# Changing a minibinder against the toxin ParE

The target is Toxin ParE from Planctomycetia.

Target sequence: MSKRKPTTVRVHLTERALRDIAQIEQYSIEQFGKATAKRYLSDLEAAIHRLAEHPGLLTQTTDFHPSLHFYRSGRHVLVCDRQADGIVILTLLHATMDIPERLSELEPTLRAETELLNRKLQQAKKSSD

Starting binder sequence: MVIFKNAEEAIRYFKKNGVDGAESKEEAKNYIKQLKEFIKKEKNKKIIRRLKLIIFFIKLMYQ

Co-folded model of the target and the binder:
């Protein structure tokens, strides 16, 4: 156990997830200042790194779309799609939101974004041959 | 800590406040207990699913 080197999986952030992170940063700076915002984002980056090393930390529920997986970082929930060779971070939702309703509203959009990302990744792999 | 009269009141509370409305691990445990009791009595599948999702995200925030 302690001698085994962790195998990391690929982690991809959608354009939506990147926009969500930028909004989290801006809000945190405005409300709590740059030092607090930097620490919060560092904790978020650490959480993403942990998921790359331990994708089994993602949890899922049978009460929603079975492909969606979740992980907490601070006061946000990372909404992810778990693929055979990696993780796609689709969006980040704050704990004050109506998360069940927000997920229902977003589900078809997140699905389309995942399909678009998969096409871009397949095109990139083919070009790098 | 809020003691909910019924499932509808609980759903409105978490719609307004999100799961952040559970302000401690102890409150989270109490709210999960209340929501599970409502699920036992509830027949509407959409309400049951909504209550189960609220429980799931409360647990996610406090595990």
């Amino acid at each position: 156990m302690s001698k085994r080197k962790p195998t990391t999986v690929r982690v991809h952030l959608t354009e939506r997830a990147l926009r969500d992170i930028a909004q989290i940063e801006q809000y945190s700076i405005e409300q709590f200042g740059k030092a607090t915002a930097k620490r919060y984002l560092s904790d978020l980056e650490a959480a993403i790194h942990r998921l790359a090393e331990h994708p089994g930390l993602l949890t899922q529920t049978t009460d929603f779309h079975p492909s969606l997986h979740f992980y907490r970082s601070g006061r946000h929930v990372l909404v992810c799609d778990r693929q055979a060779d990696g993780i796609v971070i689709l969006t980040l939702l704050h704990a004050t939101m109506d998360i069940p309703e927000r997920l229902s509203e977003l589900e078809p959009t997140l699905r389309a974004e995942t399909e678009l990302l998969n096409r871009k990744l397949q095109q990139a792999k083919k070009s790098s041959d | 800590m809020v003691i909910f009269k019924n499932a509808e009141e609980a759903i409105r509370y978490f719609k307004k406040n999100g799961v952040d409305g559970a302000e401690s691990k102890e409150e989270a445990k109490n709210y999960i207990k209340q929501l599970k009791e409502f699920i036992k009595k509830e027949k509407n599948k959409k309400i049951i699913r909504r209550l189960k999702l609220i429980i799931f995200f409360i647990k996610l925030m406090y595990q």

Every structure and every statement about binding here comes from computation rather than experiment.

## Met61Asp

The Met61Asp mutant is predicted to bind far less strongly than the parent sequence, meaning the best design so far, here the starting one. In the binder's third helix, Met61 rests against target Arg72, Arg75 and Ala95, and its backbone hydrogen bonds to Arg72. Aspartate forms a salt bridge with Arg72 but gives up that hydrogen bond and the other partners, while binder Asp20 loses its backbone bond to target Ala95. The new charge pair apparently cannot replace the packing of a long, nonpolar side chain, and Met61 stays.

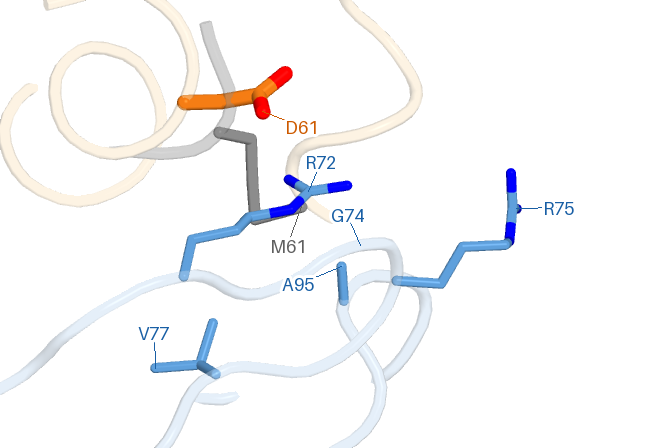
Met61Asp, with the old side chain in gray, the new one in orange, and target residues including Arg72, Arg75 and Ala95 in blue. Only one of the repeated predictions is pictured each time, with dashes for its possible hydrogen bonds; the discussion ignores those that don't recur across predictions.

## Asp20Gly

Asp20Gly is expected to leave the binder holding the target more tightly. In a binder loop, Asp20 forms a salt bridge with target Arg75 and touches Ala95 and Thr96. Glycine gives up those contacts, keeps the backbone hydrogen bond to Ala95, and engages Arg75 through its own backbone. Binder Leu60 also gains a backbone hydrogen bond to target Arg72. Removing the side chain may let the loop fit more closely, outweighing the lost salt bridge. This mutant becomes the parent sequence.

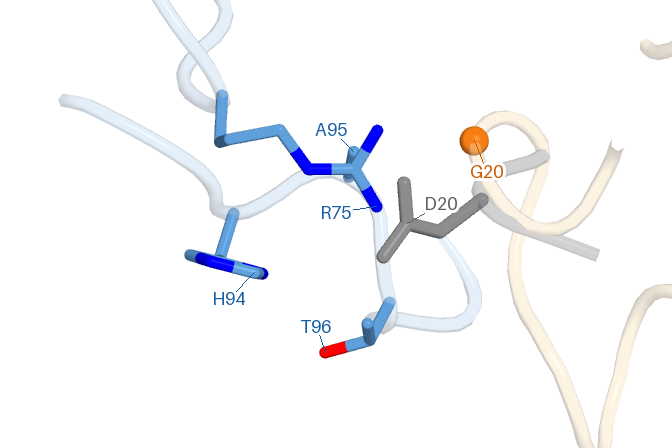
Asp20Gly beside target Arg75, His94, Ala95 and Thr96.

## Phe56Trp

For the Phe56Trp mutant, computed binding is weaker than that of the parent sequence. Either ring, projecting from the third helix, lies against target Thr59, Gln60, Thr61 and Phe70. With tryptophan, however, binder Arg49, Lys52 and Leu53 no longer sit closely against target Asp63, although binder Lys15 gains a salt bridge to Glu101. The larger ring may nudge the helix away from Asp63. Phe56 is kept.

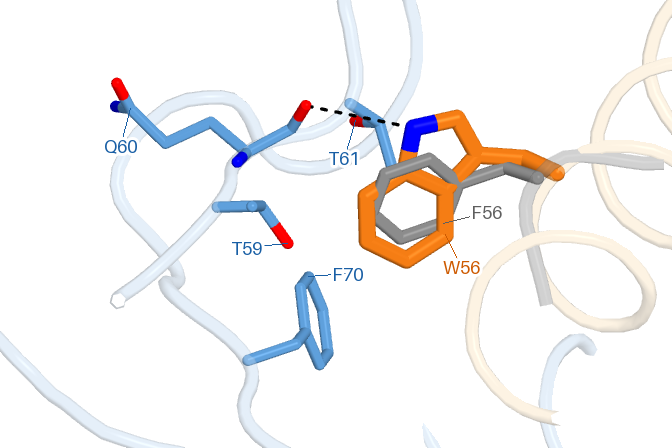
Phe56Trp beside target Thr59, Gln60, Thr61 and Phe70.

## Gly18Ala

The calculations indicate that Gly18Ala strongly disfavors complex formation. Gly18, in the binder loop, only grazes target Ala95, Thr96 and Met97. Alanine makes firmer contact with Thr96, but binder Val19 and Gly20 both lose their backbone hydrogen bonds to Ala95. Glycine allows backbone angles that other residues resist, so even a methyl group may distort this loop. The change is dropped.

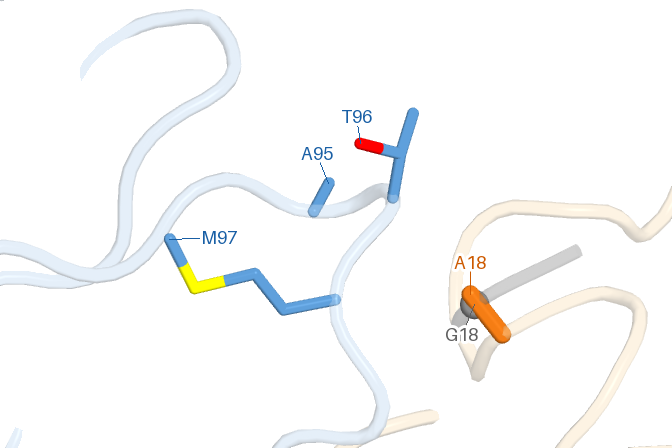
Gly18Ala near target Ala95, Thr96 and Met97.

## Arg50Val

Relative to the parent sequence, Arg50Val seems to disfavor the modelled complex. From the third helix, Arg50 forms a salt bridge with target Asp98 and leans on Pro100. Valine makes no lasting contact with the target, presumably because it is too short. A salt bridge gained between binder Lys15 and target Glu101 does not make up the difference, and the parent sequence stands.

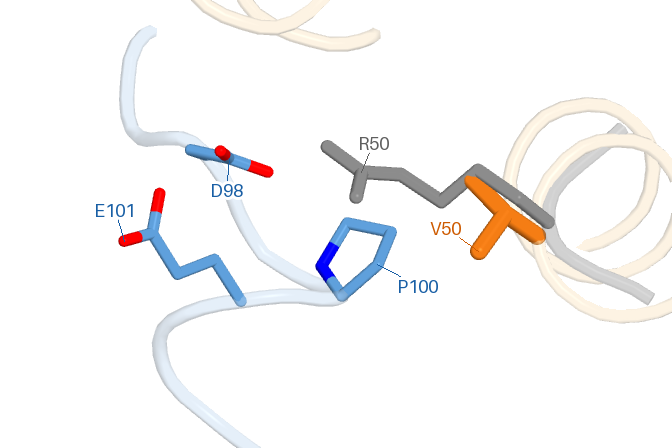
Arg50Val with target Asp98, Pro100 and Glu101.

## Gly20Tyr

Predicted binding is greatly impaired by Gly20Tyr. Tyrosine lies against target Arg75 and Ala95, but the hydrogen bonds that glycine's backbone makes to them disappear, as does the bond from binder Leu60 to target Arg72. Close backbone approach appears to matter more here than added side chain surface. Gly20 stays.

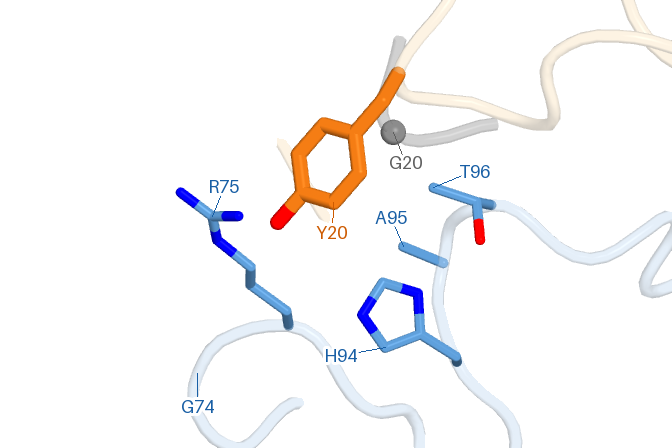
Gly20Tyr among target Gly74, Arg75, His94, Ala95 and Thr96.

## Gly18Ala + Gly20Ser + Leu53Phe

The Gly18Ala + Gly20Ser + Leu53Phe mutant is predicted to bind much less strongly. In the parent sequence, the glycines lie by target Ala95, while Leu53 in the third helix meets target Asp63, Phe64 and Pro100. The mutant cannot be placed reliably on the target, so its contacts are unknown. Gly18Ala is unfavorable alone and may contribute, but the effects of the other changes cannot be separated. None is kept.

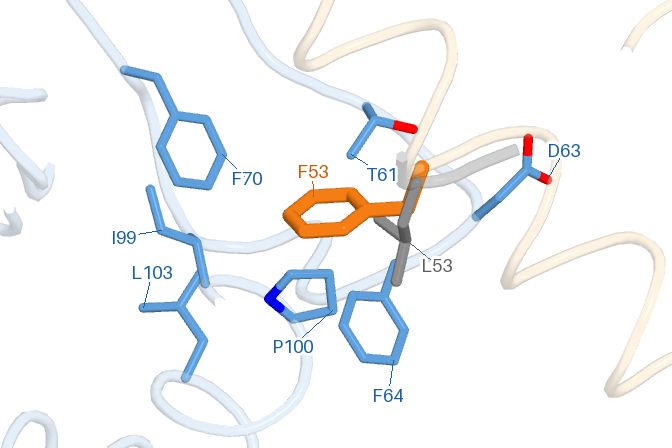
The Leu53Phe change, with target residues including Asp63, Phe64 and Pro100.

## Leu53Phe + Ile54His + Phe56Leu

Leu53Phe + Ile54His + Phe56Leu is expected to leave the binder attached far less tightly. All three positions lie in the third helix, where Leu53 and Phe56 cover target residues including Phe64 and Phe70, and Ile54 just brushes Pro100. No dependable arrangement of the complex emerges. Reshaping this nonpolar face may spoil its fit, but no single change can be blamed, and the set is discarded.

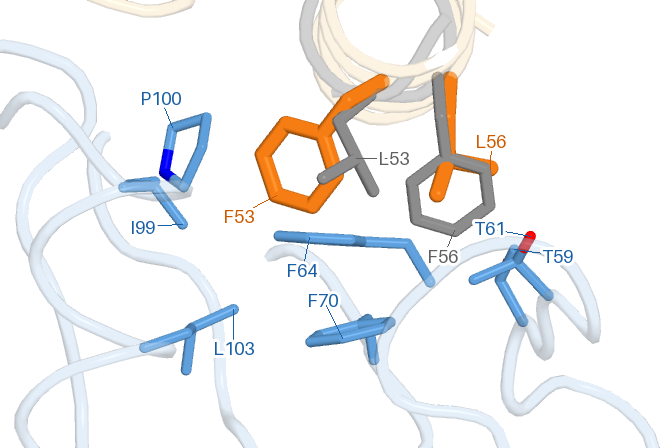
Leu53Phe and Phe56Leu, with target residues including Thr61, Phe64, Phe70 and Pro100.

## Gly18Ala + Gly20Ser + Phe57Val

For Gly18Ala + Gly20Ser + Phe57Val, computed binding is far weaker than that of the parent sequence. The mutant adds side chains at both loop glycines and shrinks Phe57, which reaches from the third helix to target Phe70, Ile99 and Leu103. Both loop shape and hydrophobic packing could suffer, though the modelled complex is too uncertain to show this. The parent sequence is unchanged.

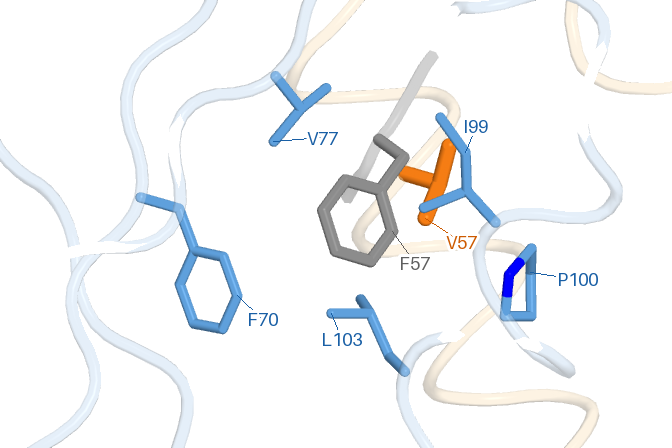
The Phe57Val change, with target Phe70, Val77, Ile99, Pro100 and Leu103.

## Arg50Tyr

The calculations indicate that Arg50Tyr favors complex formation. Tyrosine replaces arginine's salt bridge to target Asp98 with a hydrogen bond and lies against both Asp98 and Pro100. Binder Ile54 now settles on Pro100, Phe57 reaches target Val77, and Lys15 pairs with target Glu101, although Arg49 loses some contact with target Asp63. Read alongside the valine mutant, this suggests that position 50 needs reach and a polar tip more than a positive charge. Tyr50 joins Gly20 in the parent sequence.

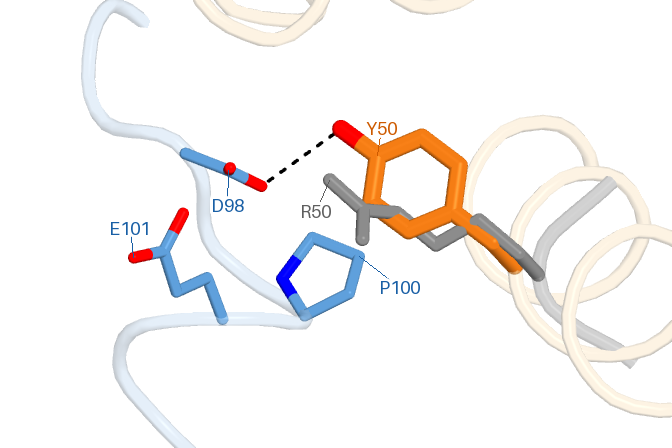
Arg50Tyr beside target Asp98, Pro100 and Glu101.

## Ile54Thr

Relative to the parent sequence, Ile54Thr seems to leave predicted complex formation about the same. Isoleucine rests on target Pro100, whereas the smaller, more polar threonine hardly reaches it. Binder Leu60 also loses contact with target Tyr71. These contacts appear to contribute little, but with no clear gain, Ile54 stays.

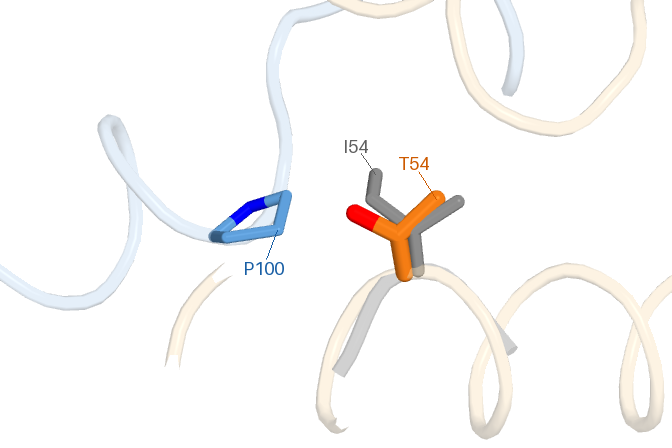
Ile54Thr next to target Pro100.

## Gly20Ser + Tyr50Gln + Phe57Leu

Modelled binding is severely impaired by Gly20Ser + Tyr50Gln + Phe57Leu. In the parent sequence, Gly20 bonds to the backbone of target Ala95, Tyr50 engages Asp98 and Pro100, and Phe57 meets the nonpolar patch around Ile99. Losing both rings while restricting the loop is a plausible cause, but without a trustworthy placement there are no new contacts to confirm it. All three changes are dropped.

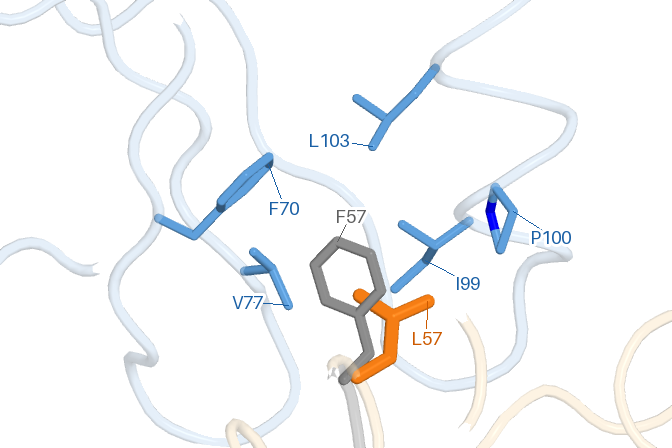
The Phe57Leu change, with the mutant overlaid on the earlier design's pose, near target Phe70, Val77, Ile99 and Leu103.

## Phe57Val

The Phe57Val mutant is predicted to bind far less strongly. Phenylalanine spans target Phe70 and Val77, on strands, and Ile99 and Leu103, on a helix. Valine reaches only Ile99, and binder Met61 also loses contact with target Ala95. Because the change is made alone this time, it gives good grounds to infer that this hydrophobic patch needs a large side chain to fill it. Phe57 is kept.

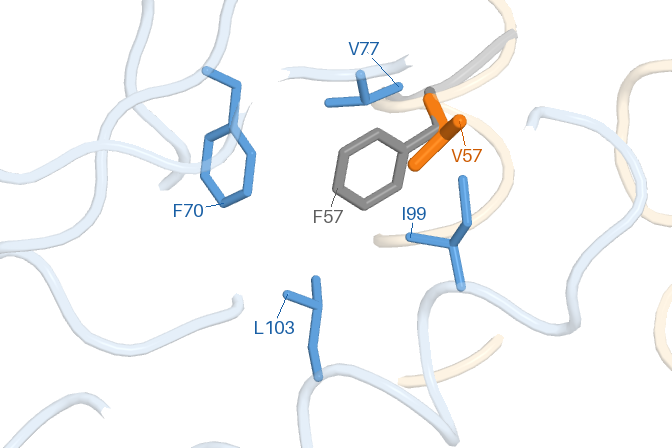
Phe57Val facing target Phe70, Val77, Ile99 and Leu103.

## Val19Pro + Asn44Asp + Ile47Val

Val19Pro + Asn44Asp + Ile47Val is expected to leave the binder gripping the target more tightly. Val19 touches target Ala95 and bonds to its backbone. Proline, which has no amide hydrogen to donate, sits against target Ile99 instead. Binder positions 44, in a loop, and 47, in the third helix, have no persistent target contact before or after. Proline may steady the loop between the glycines, but no mutant isolates it, so the credit belongs to the set. All three changes enter the parent sequence.

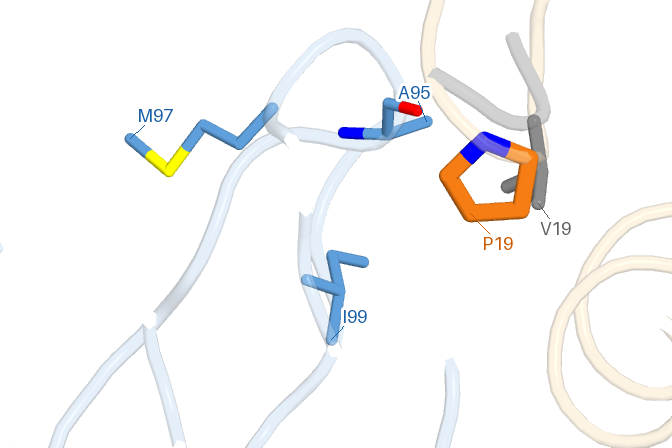
The Val19Pro change, with target Ala95, Met97 and Ile99.

## Gly18Leu + Phe57Asp + Gln63Trp

The calculations indicate that Gly18Leu + Phe57Asp + Gln63Trp heavily disfavors complex formation. In the parent sequence, Gly18 now shares a backbone hydrogen bond with target Thr96, Phe57 occupies the hydrophobic patch, and the terminal Gln63 skims target Arg72. The mutant has no reliable position on the target. Burying a charge at 57 and crowding the loop at 18 could both be costly, though their shares are unknown. The set is not kept.

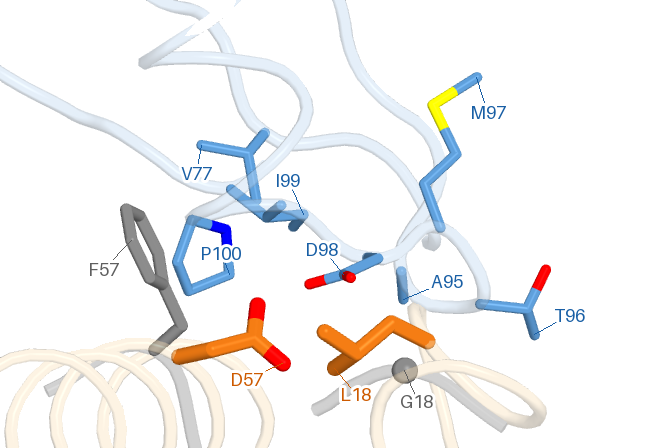
Phe57Asp and Gly18Leu, with the mutant overlaid on the earlier design's pose, near target residues including Val77, Thr96 and Ile99.

## Lys15Tyr

Relative to the parent sequence, Lys15Tyr seems to disfavor the modelled complex by a wide margin. From the binder's first helix, Lys15 forms salt bridges with target Asp98 and Glu101. Tyrosine still touches Asp98 but cannot pair with either charge, and binder Gly20 loses its hydrogen bond to target Arg75. Unlike position 50, this position appears to need a positive charge. Lys15 stays.

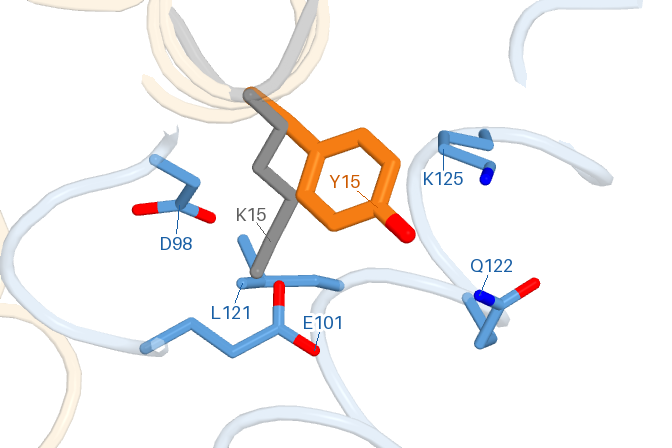
Lys15Tyr, with the old binder overlaid on the new pose, near target Asp98, Glu101, Leu121, Gln122 and Lys125.

## Gly20Glu

Predicted binding is sharply impaired by Gly20Glu. Glutamate keeps the backbone bond to target Ala95, touches Arg75, Ala95 and Thr96, and trades glycine's backbone bond to Arg75 for a salt bridge. Meanwhile, binder Leu60 loses its contacts with target Tyr71 and Arg72, and Ile54 slips off target Pro100. As with aspartate and tyrosine, a side chain here seems to cost more in overall fit than it earns locally. Gly20 is retained.

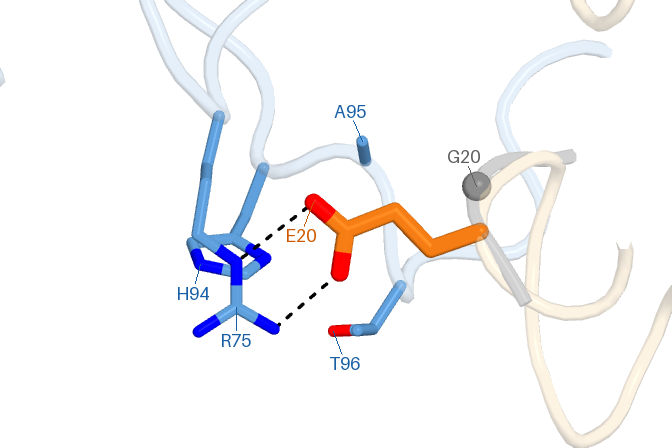
Gly20Glu beside target Arg75, His94, Ala95 and Thr96.

## The resulting design

The best design overall is Val19Pro + Asp20Gly + Asn44Asp + Ile47Val + Arg50Tyr. It is predicted to bind far better than the starting binder, and its interface is modelled with confidence.

Final sequence: MVIFKNAEEAIRYFKKNGPGGAESKEEAKNYIKQLKEFIKKEKDKKVIRYLKLIIFFIKLMYQ

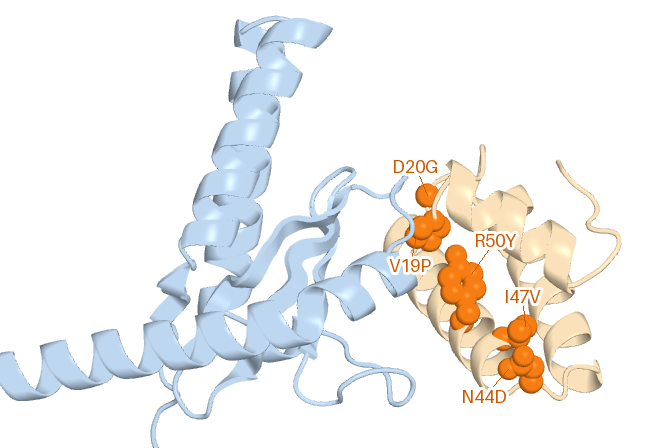
The final complex, with the target in pale blue, the binder in pale orange, and the side chains that differ from the start as orange spheres.

## What ParE wants from a binder

The predictions favor a third helix with a well-fitted nonpolar face. A large hydrophobic side chain, Phe57, covers target Phe70, Val77, Ile99 and Leu103, supported by binder Leu53, Phe56, Leu60 and Met61. Phenylalanine is preferred to tryptophan at 56, while position 54 tolerates threonine.

Against target Ala95 and Thr96, they favor a loop that binds through its backbone, with glycine at 18 and 20. Proline fits between them, though it is assessed only together with Asp44 and Val47. The target's acidic Asp98 and Glu101 are best met by a positive residue at binder position 15, while tyrosine at 50 offers both a hydrogen bond to Asp98 and a ring against Pro100.

The predictions argue against adding side chains at the loop glycines, placing a short residue such as valine at 50 or 57, and removing the charge at 15. They also disfavor acidic residues at 20 or 61, even though these form salt bridges with the target's arginines.